# Edits to a minibinder against a Capnocytophaga DUF1016 N-terminal domain-containing protein

The target is a DUF1016 N-terminal domain-containing protein from Capnocytophaga.

Target sequence: MKKDTKPLNKNLLSELSVLIENGQQQIVYYANSTLTLVFWQVGKRINEDVLNNERATYGKRIVPMIANELESKYGRNFTEKNIRRMMQFAEVFPDFQIVVPLSRQLSSSSIW

Starting minibinder sequence: DKEEKKLEIEIKEKQVDEEEKRLDELLDIIDENYDKMSPEEKKIAAIAKFEGMLQLNELLVELQELEKELDEEEDDDDD

Here is the predicted structure of the unmutated complex.
Amino acid sequence: MKKDTKPLNKNLLSELSVLIENGQQQIVYYANSTLTLVFWQVGKRINEDVLNNERATYGKRIVPMIANELESKYGRNFTEKNIRRMMQFAEVFPDFQIVVPLSRQLSSSSIW
Amino acid sequence: DKEEKKLEIEIKEKQVDEEEKRLDELLDIIDENYDKMSPEEKKIAAIAKFEGMLQLNELLVELQELEKELDEEEDDDDD
């Protein structure tokens, strides 16, 4: 049988979907600690994209667009307000080594 | 009972709306004072906002599960 060199674009989308869904499945087991890390990564990645464009107007335009897409796919966790909370959290805590232990504190106790 | 399940969904949606409103009110207070906050106060504020978002997520997961159960009762017949 001949191995087919298909246009691959559906594989990329499938792989990205699996990564996102696997992260959400782990959240079911770890609830708040895994969720903290996933949301931190989302915020961090968006912050990096905004910084790489250097224009303040880019961030004002792109964040609502990202929120619309993610909210449509994944629900009310990804409203624009929540996306901005993820971005602020990643700005205040930019170091992964600090966020890992913090995520366990958030999952197990009140921070107040 | 299908009517009871729809009521559970409405109650859960109201809980989500109330929690979102509480979080937004907290954010307004933090935002009004953000420029005056020390770096440590900004960390505490960011944690408080993030904790509210995590609690909202738990409610949303429960809501999604209820909606799936309702769909399965109407639709699932071992297709």

Every structure described here, and every gain, loss or lack of change, is a computed prediction rather than a measurement.

## 1. M53R

The first mutant replaces a nonpolar methionine in the binder's second helix with a positively charged arginine. The starting design serves as the reference, and because it cannot be placed reliably on the target, M53 has no assignable partners.

Predicted affinity is lower. The mutant's placement is equally uncertain, so contacts offer no explanation, although a charge would be costly if this position needs to be buried. The edit is dropped.

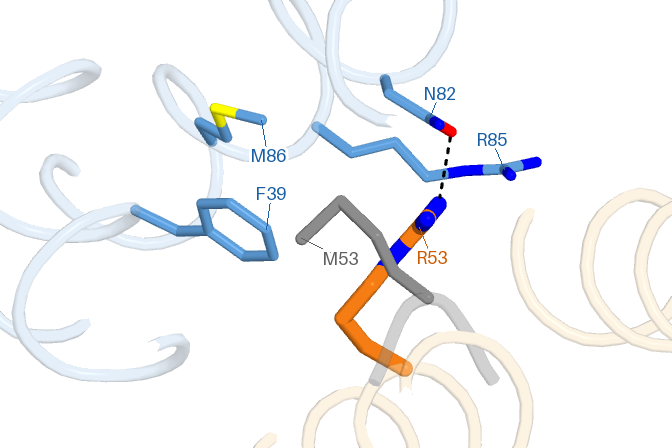
Binder edit M53R beside target F39, N82, R85 and M86, with the old side chain in gray, the new one in orange and target residues in blue. Here and below, any dashes link polar atoms that lie close in one sampled model; a bond that most other predictions lack is treated as absent in the text.

## 2. E20A

This edit trims a glutamate in the first helix to alanine, removing a negative charge. The reference is still the starting design, so the partners of E20 are unknown.

The edit is predicted to be neutral. The alanine makes only glancing contact with target R76, and the glutamate appears to matter little in this background. E20 stays.

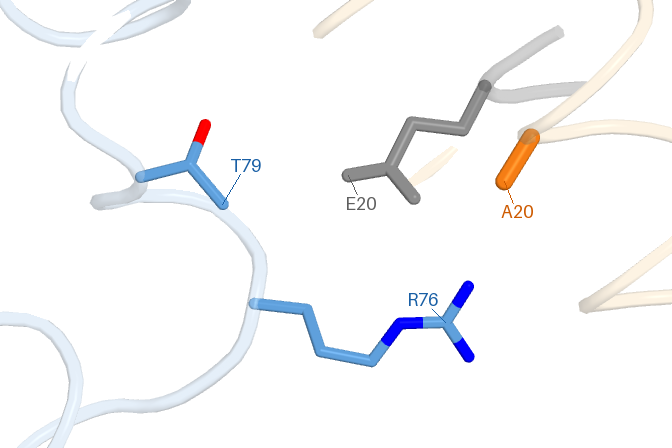
Binder edit E20A with target R76 and T79.

## 3. F50M

In the second helix, a rigid aromatic phenylalanine gives way to a slimmer, more flexible methionine. As before, the reference has no dependable binding geometry from which to read the old residue's contacts.

Predicted affinity is much higher, and this mutant becomes the reference. The complex now has a defined arrangement, with M50 nestled against target T36, F39, F89 and L106. This patch is largely hydrophobic, and methionine can probably bend to fit it where a phenyl ring cannot. Since both residues are nonpolar, shape is the likelier cause of the difference.

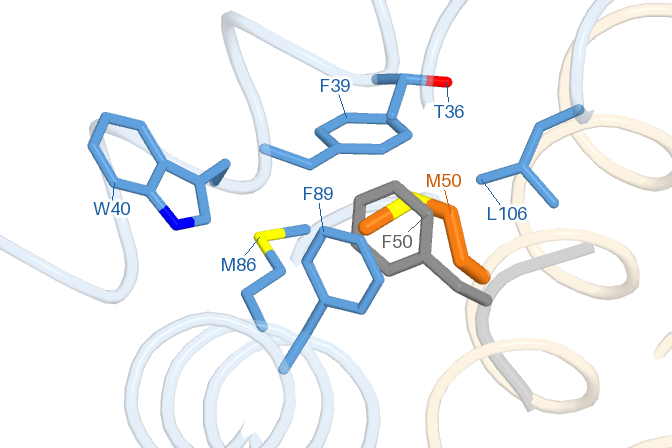
Binder edit F50M among target T36, F39, W40, M86, F89 and L106.

## 4. Q55I

Binder Q55, in the second helix, rests against target W112. The mutant puts a branched, nonpolar isoleucine in its place.

Predicted affinity is essentially unchanged, and the edit is not kept. I55 only brushes the tryptophan. Its shorter reach may offset any advantage of bringing a hydrophobic group toward the ring.

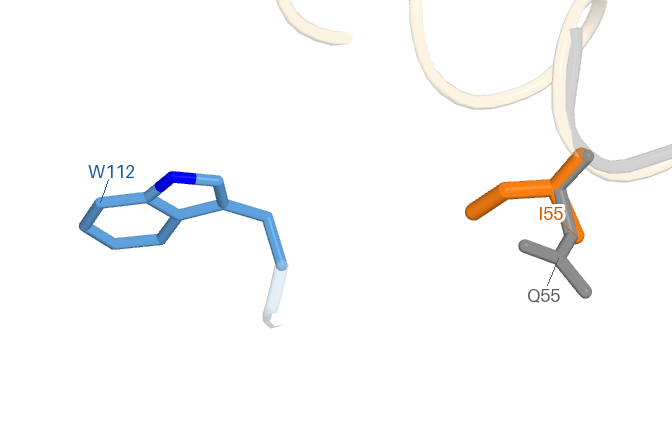
Binder edit Q55I next to target W112.

## 5. V16I

V16 lies in the binder's first helix and just grazes target R76. Isoleucine extends it by one carbon.

The effect is predicted to be neutral. I16 meets R76 as lightly as valine does, suggesting that the extra carbon finds little surface to cover. The reference keeps V16.

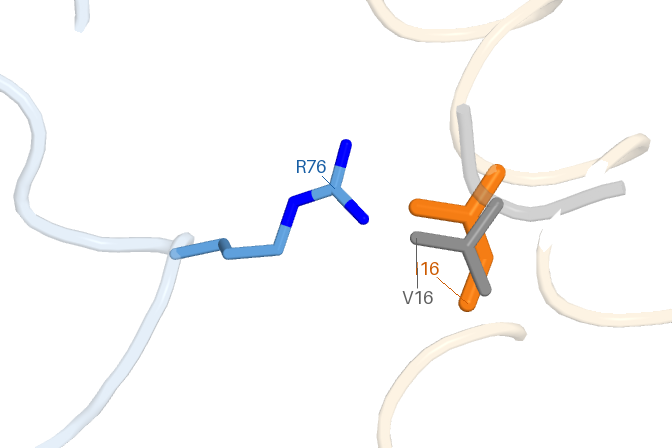
Binder edit V16I near target R76.

## 6. M53K and E58D

This mutant combines two edits in the second helix. In the reference, M53 sits against target F39, N82, R85 and M86, while E58 makes slight contact with target V28 and N32. The methionine becomes a charged lysine, and the glutamate shortens to aspartate.

Together the edits are predicted to be strongly deleterious, and neither is retained. The binder no longer settles into a reliable position on the target. Lysine is a plausible cause, since it would bring a positive charge against nonpolar F39 and M86 and close to R85. That reading agrees with the M53R result, but the two edits are not tested separately, and E58D may contribute.

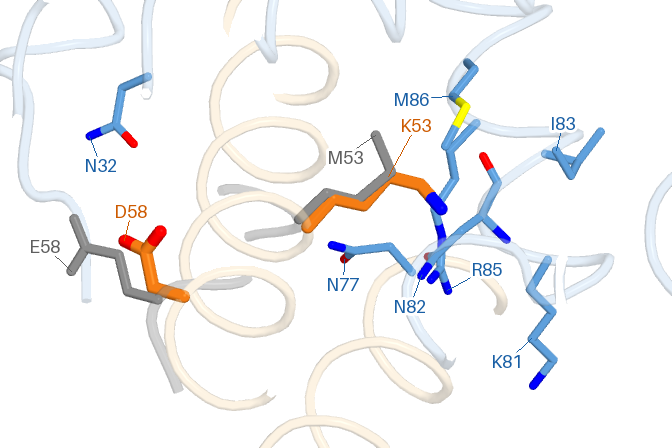
Binder edits M53K and E58D overlaid on the reference pose, with target N32, N77, K81, N82, I83, R85 and M86.

## 7. Q55E

Binder Q55, the neighbour of target W112, is now changed to glutamate, which has nearly the same shape but carries a negative charge.

Predicted affinity stays about level, so the reference is unchanged. E55 lies against W112 much as glutamine does. With an amide, an acid and a branched hydrocarbon all faring alike, this position seems to ask little of its side chain.

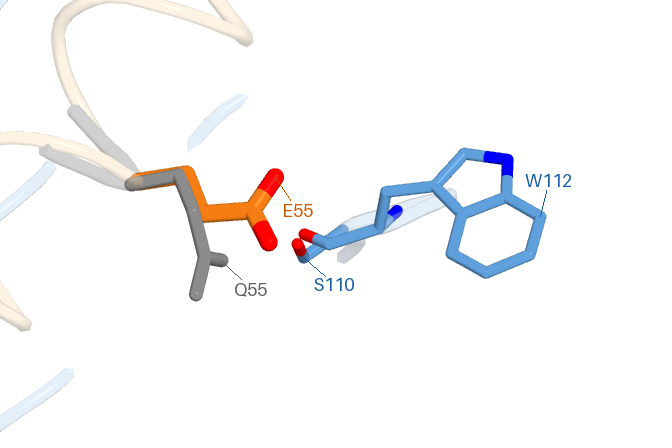
Binder edit Q55E with target S110 and W112.

## 8. D28N

D28, in the binder's first helix, forms a salt bridge with target K81. Asparagine preserves its size while removing the charge.

This edit is predicted to be neutral and is not carried forward. N28 has only faint contact with target K81 and R85, and binder L54 loses its packing against target N32. The salt bridge appears dispensable, perhaps because an exposed ion pair gains little over having both charges solvated by water.

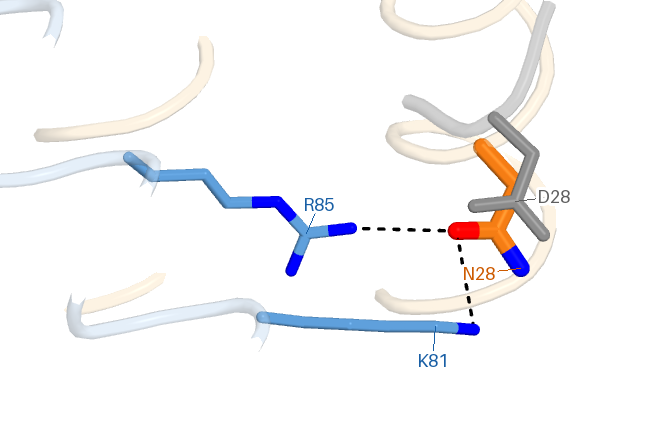
Binder edit D28N beside target K81 and R85.

## 9. Y34M

Binder Y34, in the first helix, leans on target Q88. The edit exchanges its aromatic ring for a methionine side chain.

There is no appreciable change in predicted affinity, and Y34 remains. M34 scarcely reaches Q88, while binder L60 gains contact with target N77. Either these shifts balance or the contact with Q88 contributes little.

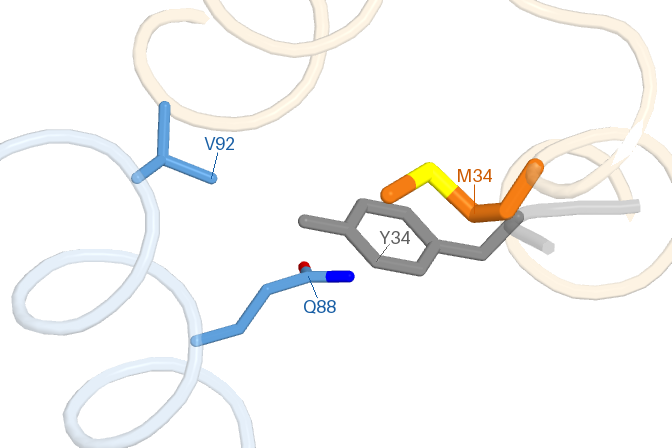
Binder edit Y34M with target Q88 and V92.

## 10. D28K

This mutant replaces binder D28, the salt-bridge partner of target K81, with lysine, reversing its charge.

The reversal is predicted to be deleterious, and the aspartate stays. K28 holds no persistent contact with the target. Because asparagine is tolerated here, loss of the salt bridge alone is an unlikely explanation. More probably, the new positive charge is repelled by target K81 and R85.

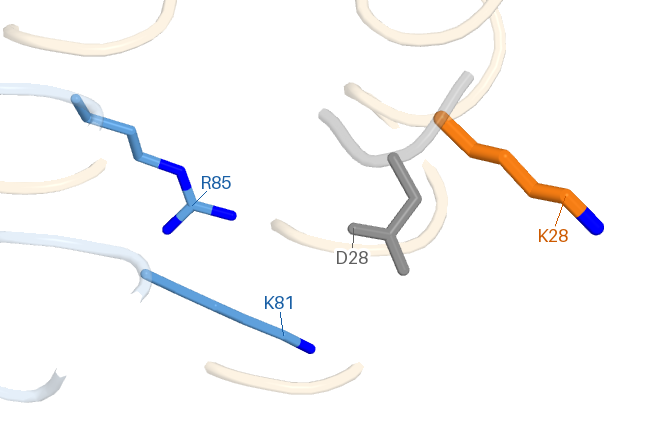
Binder edit D28K beside target K81 and R85.

## 11. D17E and E58Q

One edit falls in each helix. Binder D17, which forms a salt bridge with target R76, lengthens to glutamate. Binder E58, which skims target V28 and N32, becomes an uncharged glutamine.

Predicted affinity is higher, and the mutant becomes the reference, carrying both edits along with F50M. Neither E17 nor Q58 keeps a steady hold on the target, and the salt bridge between binder D24 and target R85 also disappears. The contacts therefore do not explain the gain. An indirect effect is conceivable, since glutamate favors a helix more than aspartate does, but neither edit can be credited on its own.

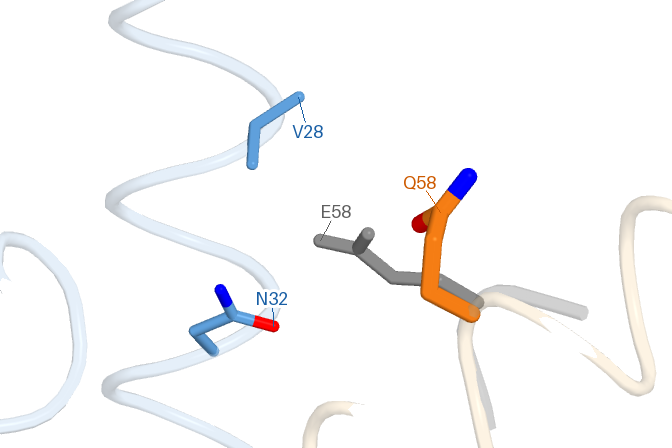
Binder edit E58Q with target V28 and N32.

## 12. K43F

K43, in the binder's second helix, lies against the nonpolar target residues V92 and F93. The mutant substitutes phenylalanine for this long, flexible lysine.

Predicted affinity is far lower, and the edit is discarded. F43 touches the same residues, but contacts shift elsewhere. Target R85 loses its salt bridges with binder D28 and D31 and gains one with D24, while binder E51 gains packing and a hydrogen bond with target W112.

These changes do not clearly account for so large a loss. One possibility is that lysine lays its hydrocarbon stem along the patch with its charge in water, whereas a bulky ring nudges the binder out of its preferred alignment.

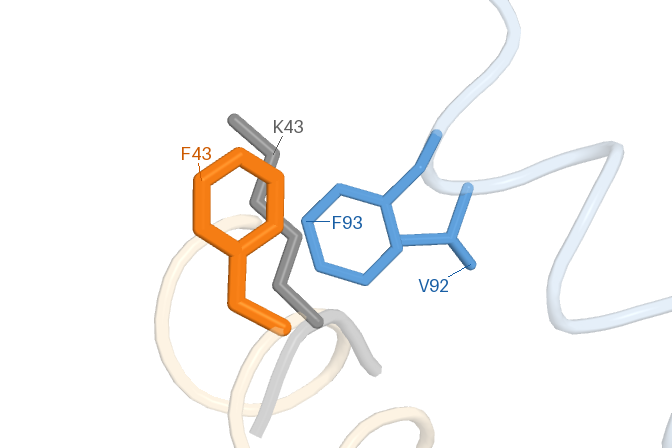
Binder edit K43F against target V92 and F93.

## 13. L63V

Binder L63, in the second helix, has only marginal contact with target R76. The edit shortens it to valine.

The change is predicted to be neutral. V63 has no lasting contact with the target, which suggests that the leucine's light touch is worth little. The reference retains L63.

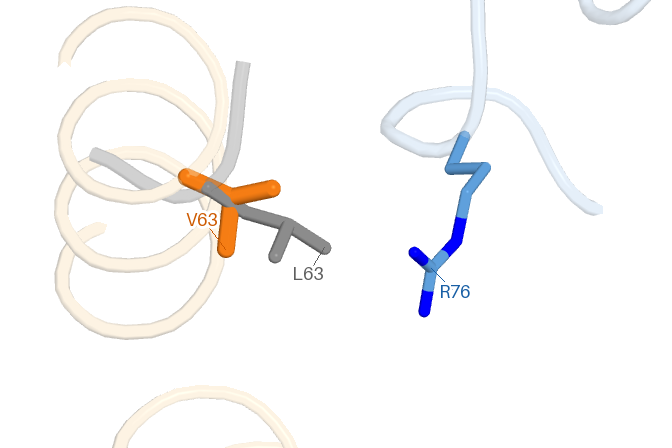
Binder edit L63V near target R76.

## 14. K49Q

In the second helix, binder K49 lies alongside target R85 and forms a hydrogen bond with target Q88. Glutamine keeps a fairly long, polar side chain but has no charge.

The edit is predicted to be beneficial, and this mutant becomes the reference. Q49 still rests against R85, although the hydrogen bond to Q88 is gone. The first helix also changes its contacts. Binder E13 gains a salt bridge with target R76, L23 gains a backbone hydrogen bond with target R85, and D24 comes to lie against target K81. Meanwhile, binder D28 loses its salt bridges to K81 and R85, and D31 loses its bridge to R85.

A likely reason for the gain is relief of repulsion between the lysine and R85, though the rearranged contacts may also play a part.

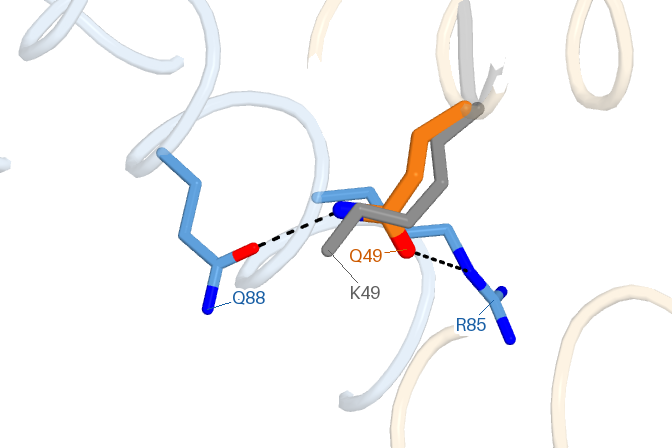
Binder edit K49Q with target R85 and Q88.

## 15. V16I

V16I is tested again, now in a reference that also carries D17E, E58Q and K49Q. Binder V16 still makes only slight contact with target R76.

Once more, predicted affinity hardly moves, and the edit is left out. I16 likewise only grazes R76. The same result in two backgrounds supports the view that this position is peripheral.

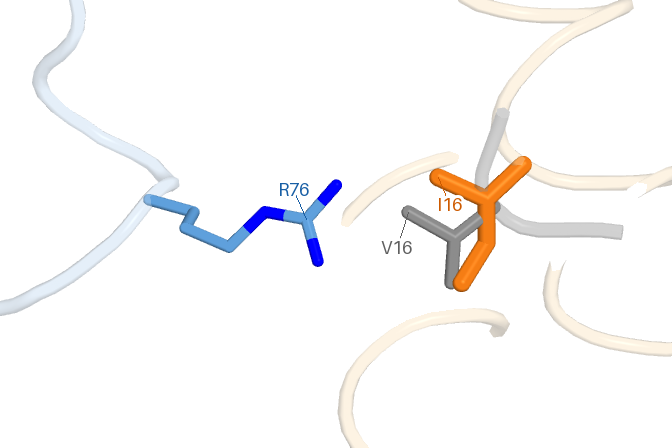
Binder edit V16I near target R76.

## 16. L54F

Binder L54, in the second helix, fits against target L35 and L106. Phenylalanine keeps the position hydrophobic but makes it larger and more rigid.

The edit is predicted to be highly deleterious, so leucine is kept. F54 retains contact with L106, loses L35, and meets the polar target residues N32 and T36. The ring probably cannot occupy the space that suits leucine. This echoes binder position 50, one helical turn away, where an aliphatic side chain also outperforms phenylalanine.

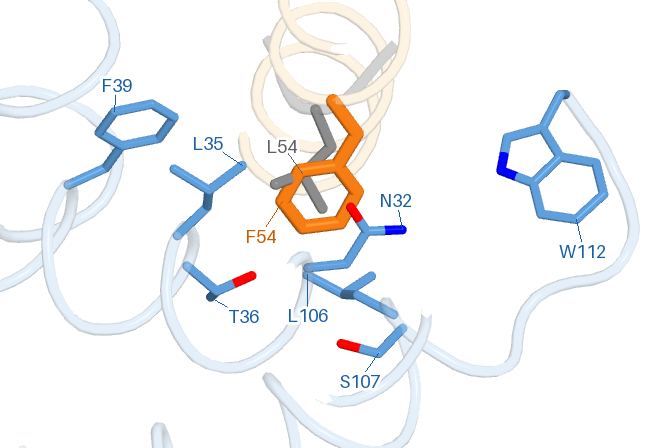
Binder edit L54F among target N32, L35, T36, F39, L106, S107 and W112.

## The final design and what the target favors

The best design overall is the K49Q mutant, which differs from the start by D17E, K49Q, F50M and E58Q. Its predicted affinity is much higher than that of the starting design, and its interface is modelled with confidence.

Final minibinder sequence: DKEEKKLEIEIKEKQVEEEEKRLDELLDIIDENYDKMSPEEKKIAAIAQMEGMLQLNQLLVELQELEKELDEEEDDDDD

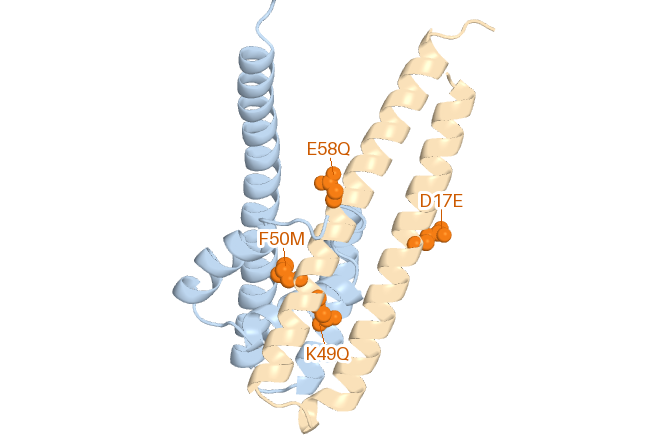
The final complex, with the target in pale blue, the binder in pale orange and the side chains that differ from the start as orange spheres.

The predictions favor a hydrophobic core of flexible or moderately sized side chains on the binder's second helix. M50 meets target T36, F39, F89 and L106, M53 meets target F39, N82, R85 and M86, and L54 lies against target L35 and L106. Binder K43, A46 and I47 extend this surface over target V92, F93 and L102. Binder E51 adjoins target L106, N57 hydrogen bonds to target N77, and L60 rests on target R76. Among these supporting positions, only K43 has been varied.

Beside this core, the target presents a positively charged stretch that favors acidic or uncharged neighbours. Binder E13 and E20 pair with target R76, D24 with target K81 and R85, and D31 with target R84, while binder L27 and Q49 lie against target R85. Individual salt bridges appear replaceable, since several are lost with no fall in predicted affinity. Binder positions 16, 34, 55 and 63 tolerate the edits tried but gain nothing from them.

The predictions argue against phenylalanine at binder positions 43, 50 and 54, and against positive charge at positions 28, 49 and probably 53. They favor nonpolar side chains that fit the hydrophobic patch without crowding it, and neutral or acidic ones facing the target's lysine and arginines.